# Side-chain swaps in a nanobody against a DUF4325 protein

Target, a DUF4325 domain-containing protein from Burkholderiales (possibly one domain of it): MVNIHIKDLVPSASSYADGEVIFKLISEKVAAGEDVVVSFKEIPATPSAFINSAFVRLLEVTSIQNIQQHLKIVDSTKFINDLIKSRLLFASTRH

Starting nanobody: EVQLVESGGGLVQAGGSLRLSCVASGITIINDAMAWYRQPPGNERDWVATILGDQTASADSVKGRFTVSRDNAKNTLYLQMNSLEPEDTATYYCWDSSRRIWGQGTLVTVSS

Here is the predicted structure of the unmutated complex.
């Protein structure tokens, strides 16, 4: 099980580049079925660009089922949770 | 006082190598996530590589060519840059997570 806190890893949770850092630190572990906990502590809002690069991009390397089973988002607002969920579901249903 | 000072930049031919250093003073970096970013001329600052403990990660554009490392005894972050390309031309900045501070940057110019 891997625990990361976004604020301790990137200058801001506001850009595609910030999300790439998170993706690169978690992607192989999630794809391998390791449980990963990502904390949004002290991050009250984030744009879709960050969500896309950090989490939606995981669909490039693994399935939505594997992501749902092994990626846990904690300390996040309802808005952030809904944004992640909706972006992942949308991306996973495309042809 | 707390500061990060980058050095090691300069002019290098394509295919060459450079090692950048980022020396921290006023803070011990041993437990911090530390990163290198770069800003190409006329462009936004891009992520290059991050180190956290023994784990490292790097952007796809530098994977296999750049290696981030840390010497805790010297309180110094390094970036080893191999197989340099003209597209690597940028000012390189180091960033420390605990104080959330940037260095002043060191310029790398890669000529063809």
């Amino acid at each position: 099980m891997v625990n990361i806190h976004i604020k301790d890893l990137v200058p801001s949770a506001s850009s595609y580049a910030d999300g790439e850092v998170i993706f690169k630190l978690i992607s192989e572990k999630v794809a391998a079925g390791e449980d990963v906990v990502v904390s949004f502590k002290e991050i009250p809002a984030t744009p879709s660009a960050f969500i896309n690069s950090a989490f939606v991009r995981l669909l490039e390397v693994t399935s939505i089922q594997n992501i749902q089973q092994h990626l846990k988002i904690v300390d996040s607002t309802k808005f952030i949770n809904d944004l992640i969920k909706s972006r992942l579901l949308f991306a996973s249903t495309r042809h | 006082e707390v500061q990060l000072v980058e050095s090691g930049g300069g002019l290098v031919q394509a295919g060459g190598s450079l090692r950048l250093s980022c020396v921290a003073s006023g803070i011990t970096i041993i437990n911090d996530a530390m990163a290198w970013y770069r800003q190409p001329p006329g462009n936004e600052r891009d992520w290059v590589a991050t180190i956290l403990g023994d784990q490292t990660a790097s952007a796809d554009s530098v994977k296999g060519r750049f290696t981030v490392s840390r010497d805790n005894a010297k309180n110094t972050l390094y970036l080893q840059m191999n197989s340099l390309e003209p597209e690597d031309t940028a000012t390189y900045y180091c960033w420390d997570s605990s104080r959330r501070i940037w260095g002043q940057g060191t310029l790398v110019t890669v000529s063809s």

The site has two main patches. Target residues K7 to P11 run from a helix into a loop and meet the binder's CDR3, along with its A33, Y37, L52 and W102. A target helix carrying E20, V21, K24 and L25 meets the binder's W47, Q55, A57 and D60.

Numbering is sequential along each chain and follows no antibody scheme. All structures and binding effects here come from a prediction model, not from laboratory measurement.

## Variant 1: S97T

S97T has a large predicted cost for complex formation. In CDR3, S97 rests against target D8 and hydrogen-bonds to its backbone. Threonine adds only a methyl group, yet the binder can no longer be placed reliably, so there are no contacts to explain the loss.

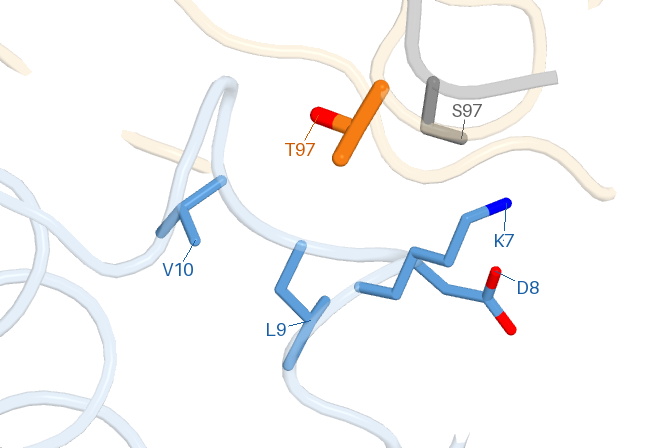
S97T near target K7, D8, L9 and V10, with the old side chain gray, the new one orange and target residues blue. Only one of the repeated predictions is pictured each time, with dashes for its possible hydrogen bonds; the text goes by what most predictions agree on, which may be fewer bonds.

## Variant 2: L52R

Incorporating L52R is predicted to boost affinity. In CDR2, arginine keeps leucine's contact with target L9 and adds a hydrogen bond to the backbone of target N3, in a strand. Its long stem and polar tip plausibly serve both roles, outweighing binder A33's lost contact with L9. This becomes the running best.

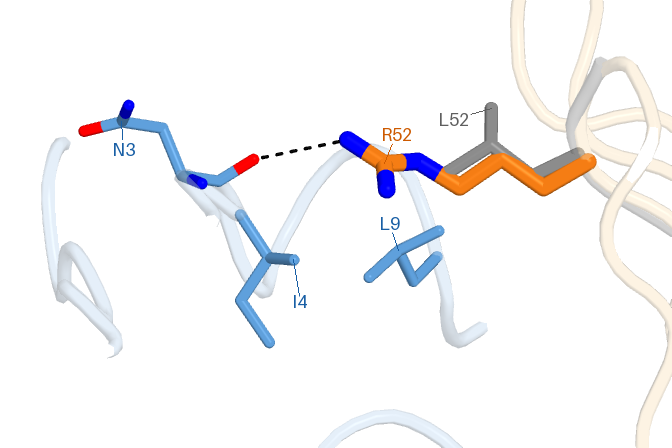
L52R beside target N3, I4 and L9.

## Variant 3: S97T

Carrying S97T, the binder is expected to bind less well than the running best. Serine now only grazes target D8, whereas threonine bonds to its backbone and touches target L9. Binder D60 also gains a hydrogen bond to target E20. However, binder W95 loses target L9 and V10, and binder R100 stops packing against target K7, which may cost more.

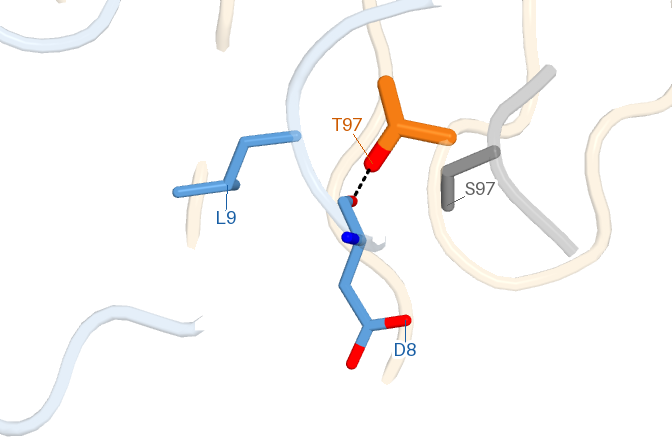
S97T beside target D8 and L9.

## Variant 4: I30S

I30S makes no real difference to modelled complex formation. Neither side chain holds a lasting target contact from this CDR1 position, and I30 stays.

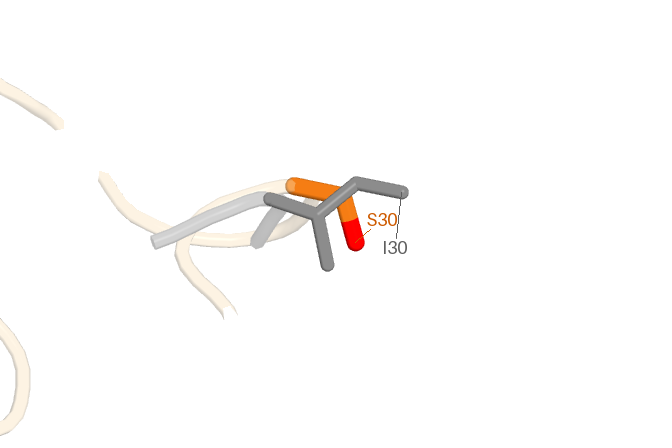
I30S, with no target residue close enough to draw.

## Variant 5: W95L

Introducing W95L reduces predicted affinity. The CDR3 tryptophan spans target L9, V10 and P11, while leucine merely brushes P11. The broad ring seems necessary to cover this nonpolar stretch, and new contacts from binder S97 and S98 do not compensate.

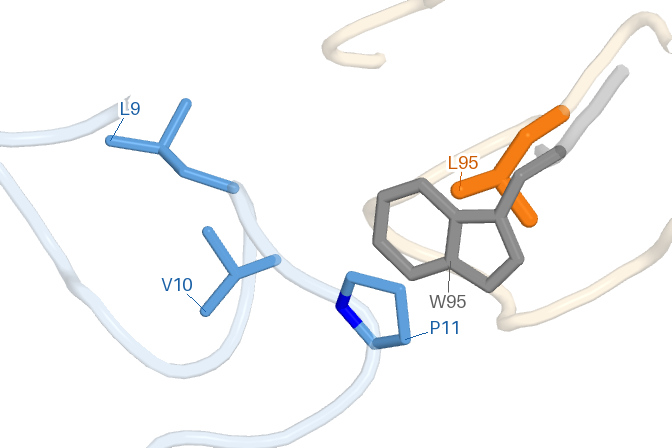
W95L beside target L9, V10 and P11.

## Variant 6: A57L, S58W and W95M

With A57L, S58W and W95M, predicted binding falls far below the running best. In CDR2, L57 still meets target K24 and L25, and W58 skims K24 as serine does. Binder M95 keeps target P11 but gives up L9 and V10. Binder S97 picks up target L9, but R52 loses its hold on the target and Q55 its hydrogen bond. Removing the ring at 95 is a likely contributor, though the swaps are not separated.

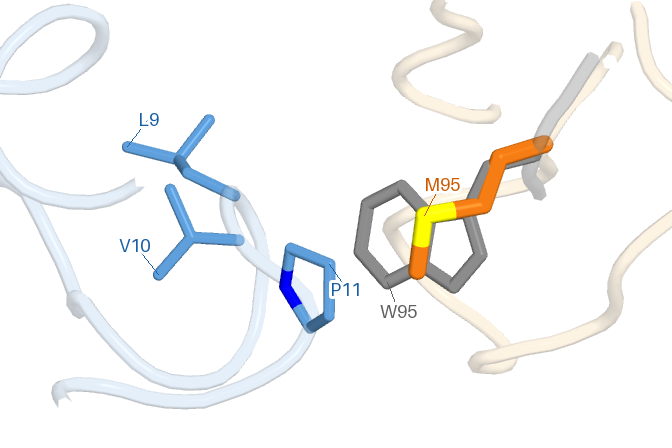
W95M beside target L9, V10 and P11.

## Variant 7: A57V

The computed consequence of A57V is a gain in binding. Alanine and valine both lie against target K24 and L25, so the partners are unchanged. Valine may simply fill the space beside the helix better. It joins R52 in the running best.

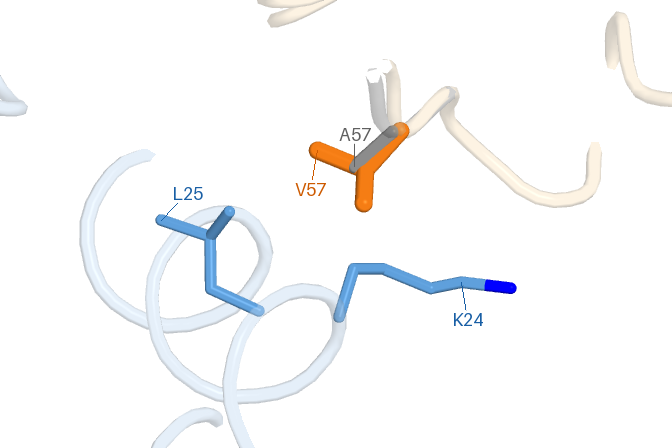
A57V beside target K24 and L25.

## Variant 8: I30L

Incorporating I30L is not expected to alter affinity much. Like isoleucine and serine, leucine finds no stable partner on the target, and the swap is not kept.

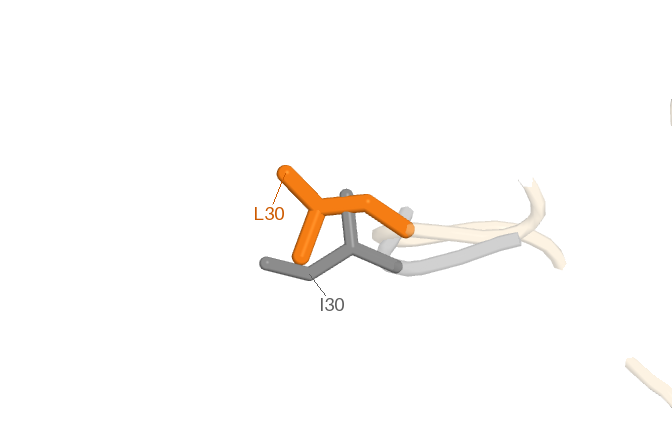
I30L, with no target residue within drawing range.

## Variant 9: S97K

Carrying S97K, the binder is severely impaired in modelled binding. Lysine touches target D8, as serine does, but forms no salt bridge. Binder Y37 gains a hydrogen bond to target D18, while binder Q55 loses its packing with target L25. A long, charged side chain may fit poorly here, though the contacts hardly explain so large a drop.

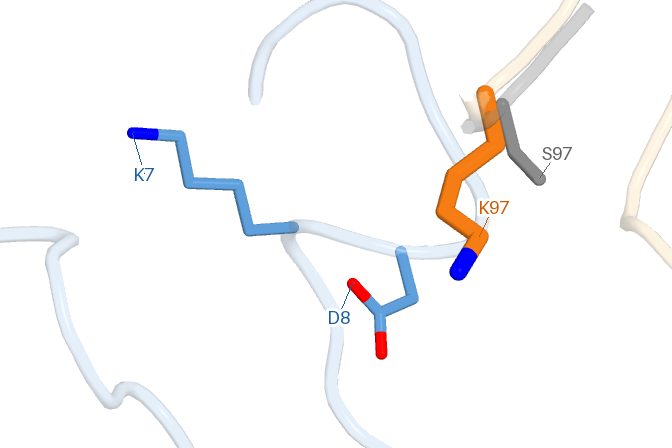
S97K beside target K7 and D8.

## Variant 10: S58Y

S58Y leaves predicted complex formation about where it is. Serine and tyrosine both only graze target K24, so the ring apparently adds no useful surface. S58 stays.

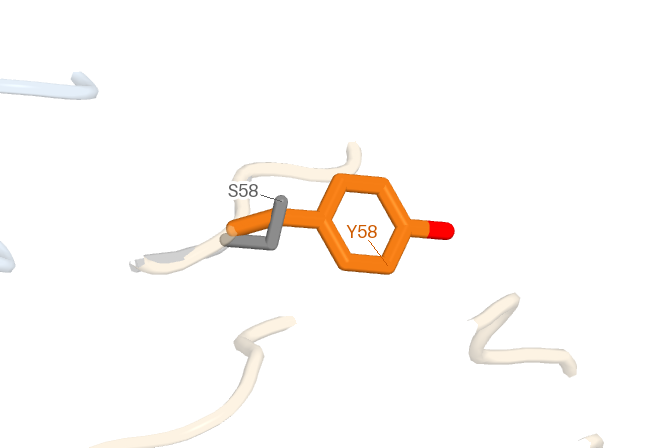
S58Y, with no target residue near enough to show.

## Variant 11: S97I

Introducing S97I lowers computed affinity. The side chain loses its hydroxyl and shifts from target D8 to L9. Binder R52 loses L9, and binder R100 loses its hydrogen bond to the backbone of target V10. These losses may outweigh new backbone hydrogen bonds from binder S58 and D60 to the target helix.

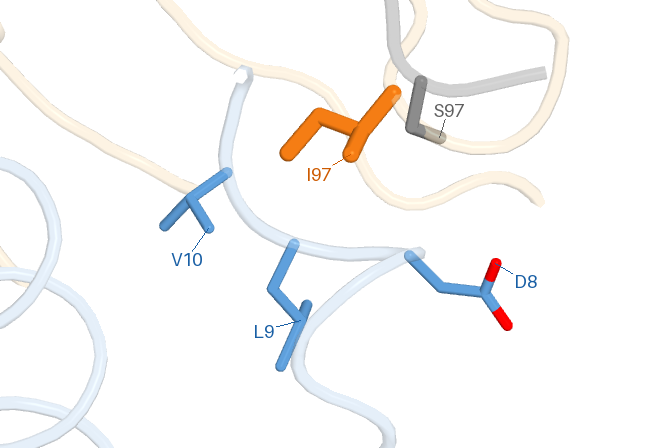
S97I beside target D8, L9 and V10.

## Variant 12: T50V, R52P and V57M

With T50V, R52P and V57M, the binder is predicted to be far weaker than the running best. The original CDR2 residues engage target V21, N3, L9, K24 and L25, but the variant has no dependable bound position. Proline removes arginine's hydrogen-bonding tip and may distort the loop, although no single swap can be blamed.

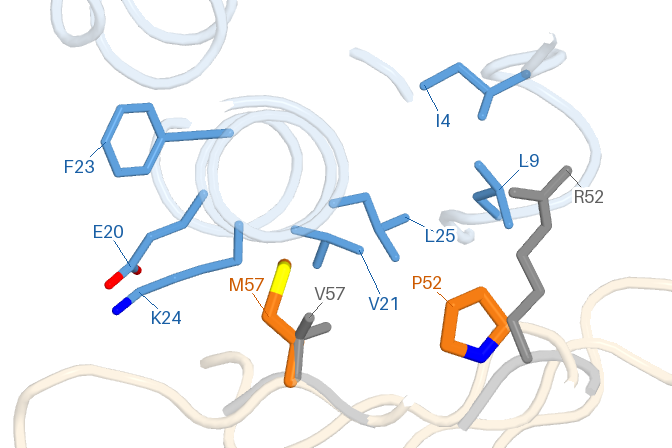
V57M and R52P, laid onto the earlier design's pose, near target I4, L9, E20, V21, F23, K24 and L25.

## Variant 13: R52Y, Q55M and V57A

Together, R52Y, Q55M and V57A bring a predicted loss in binding. Binder Y52 keeps target L9 but lacks the bond to N3, and binder A33 regains L9. Binder M55 only skims target L25 and K29, where glutamine rests against L25. Alanine at 57 keeps valine's partners but undoes an earlier gain, which probably contributes alongside the missing bond.

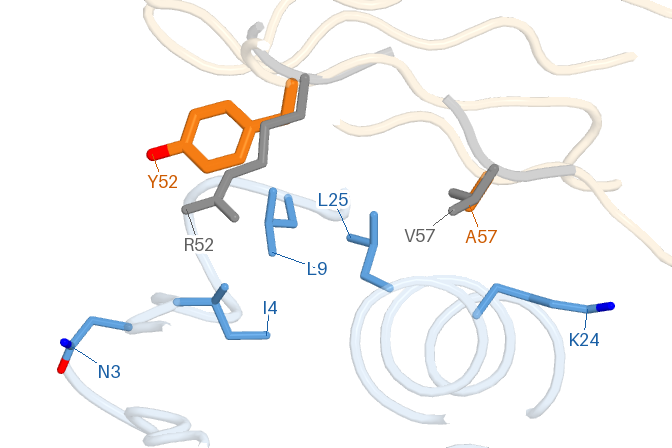
V57A and R52Y near target N3, I4, L9, K24 and L25.

## Variant 14: T50I

Incorporating T50I is expected to reduce affinity. In CDR2, isoleucine keeps threonine's contact with target V21 and adds L9, while binder Y37 gains a hydrogen bond to target D18. These added contacts do not explain the loss.

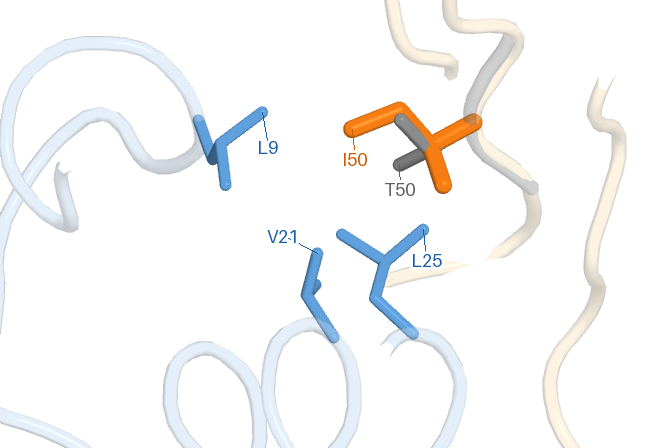
T50I beside target L9, V21 and L25.

## Variant 15: S58N, S97T and S98I

Carrying S58N, S97T and S98I, the binder improves on the running best in predicted binding. Binder N58 turns a glancing contact with target K24 into a backbone hydrogen bond. In CDR3, T97 bonds to the backbone of target D8 and touches L9, while I98 rests against D8 where serine has no lasting contact. Binder D60 gains a backbone hydrogen bond to target E20, though R52 and R100 stop packing against target L9 and K7, respectively.

S97T alone is unfavorable in earlier backgrounds, so either its effect depends on its neighbors or the other swaps outweigh it. All three are carried forward.

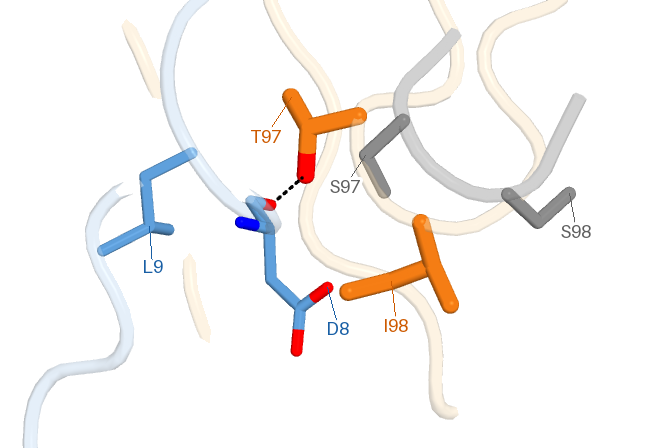
S97T and S98I beside target D8 and L9.

## Variant 16: I98D

The modelled consequence of I98D is a large loss in complex formation. A nonpolar contact with target D8 gives way to a nearby negative charge, and the two carboxylates probably repel.

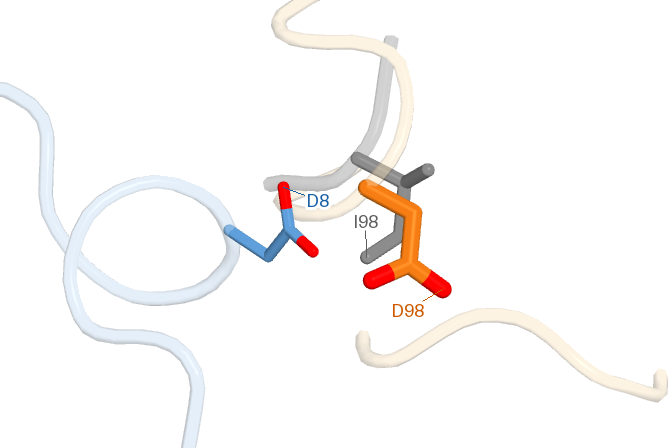
I98D beside target D8.

## Variant 17: Q55M

Introducing Q55M leaves predicted affinity about the same. Methionine keeps the contact with target L25 and reaches K29, but cannot make glutamine's hydrogen bond to the L25 backbone. Binder R100 also regains its packing with target K7. The trade appears even, and Q55 stays.

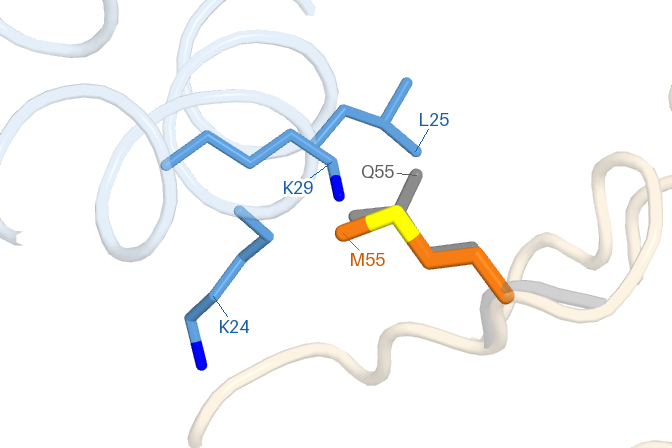
Q55M beside target K24, L25 and K29.

## The overall best design

Variant 15 is the overall best. It carries L52R, A57V, S58N, S97T and S98I, has a confidently modelled interface, and is predicted to bind far better than the start.

Final sequence: EVQLVESGGGLVQAGGSLRLSCVASGITIINDAMAWYRQPPGNERDWVATIRGDQTVNADSVKGRFTVSRDNAKNTLYLQMNSLEPEDTATYYCWDTIRRIWGQGTLVTVSS

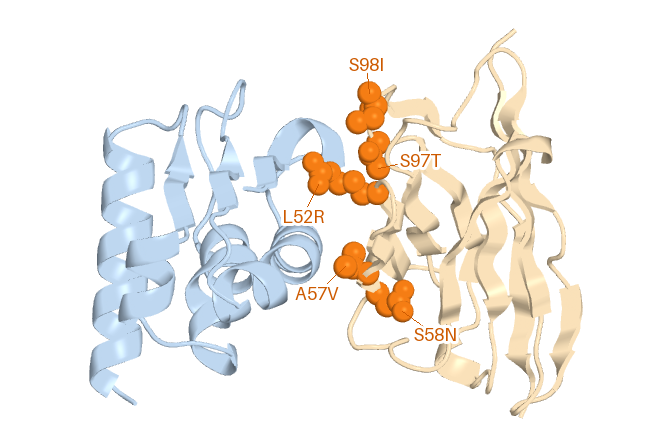
The final complex, with the target pale blue, the binder pale orange and side chains that differ from the start as orange spheres.

## What this target wants from a binder

Over target L9, V10 and P11, the predictions favor a broad aromatic side chain at binder position 95. Binder Y37 and W102 also contact P11, and binder R100 bonds to the neighboring target backbone, though these three are never swapped. Arginine is favored at binder 52, where it reaches the backbone of target N3.

Along the target's E20 to L25 helix, the predictions prefer valine to alanine at binder 57 and threonine to isoleucine at 50, and accept glutamine or methionine at 55. Binder W47 covers this helix, and binder D60 forms salt bridges with target K24 and R57. Binder N58, T97 and I98 are favored as a set, supplying backbone hydrogen bonds and packing around target D8.

On the binder, the predictions argue against leucine at 95, lone swaps to threonine, isoleucine or lysine at 97, and a negative charge at 98 beside target D8.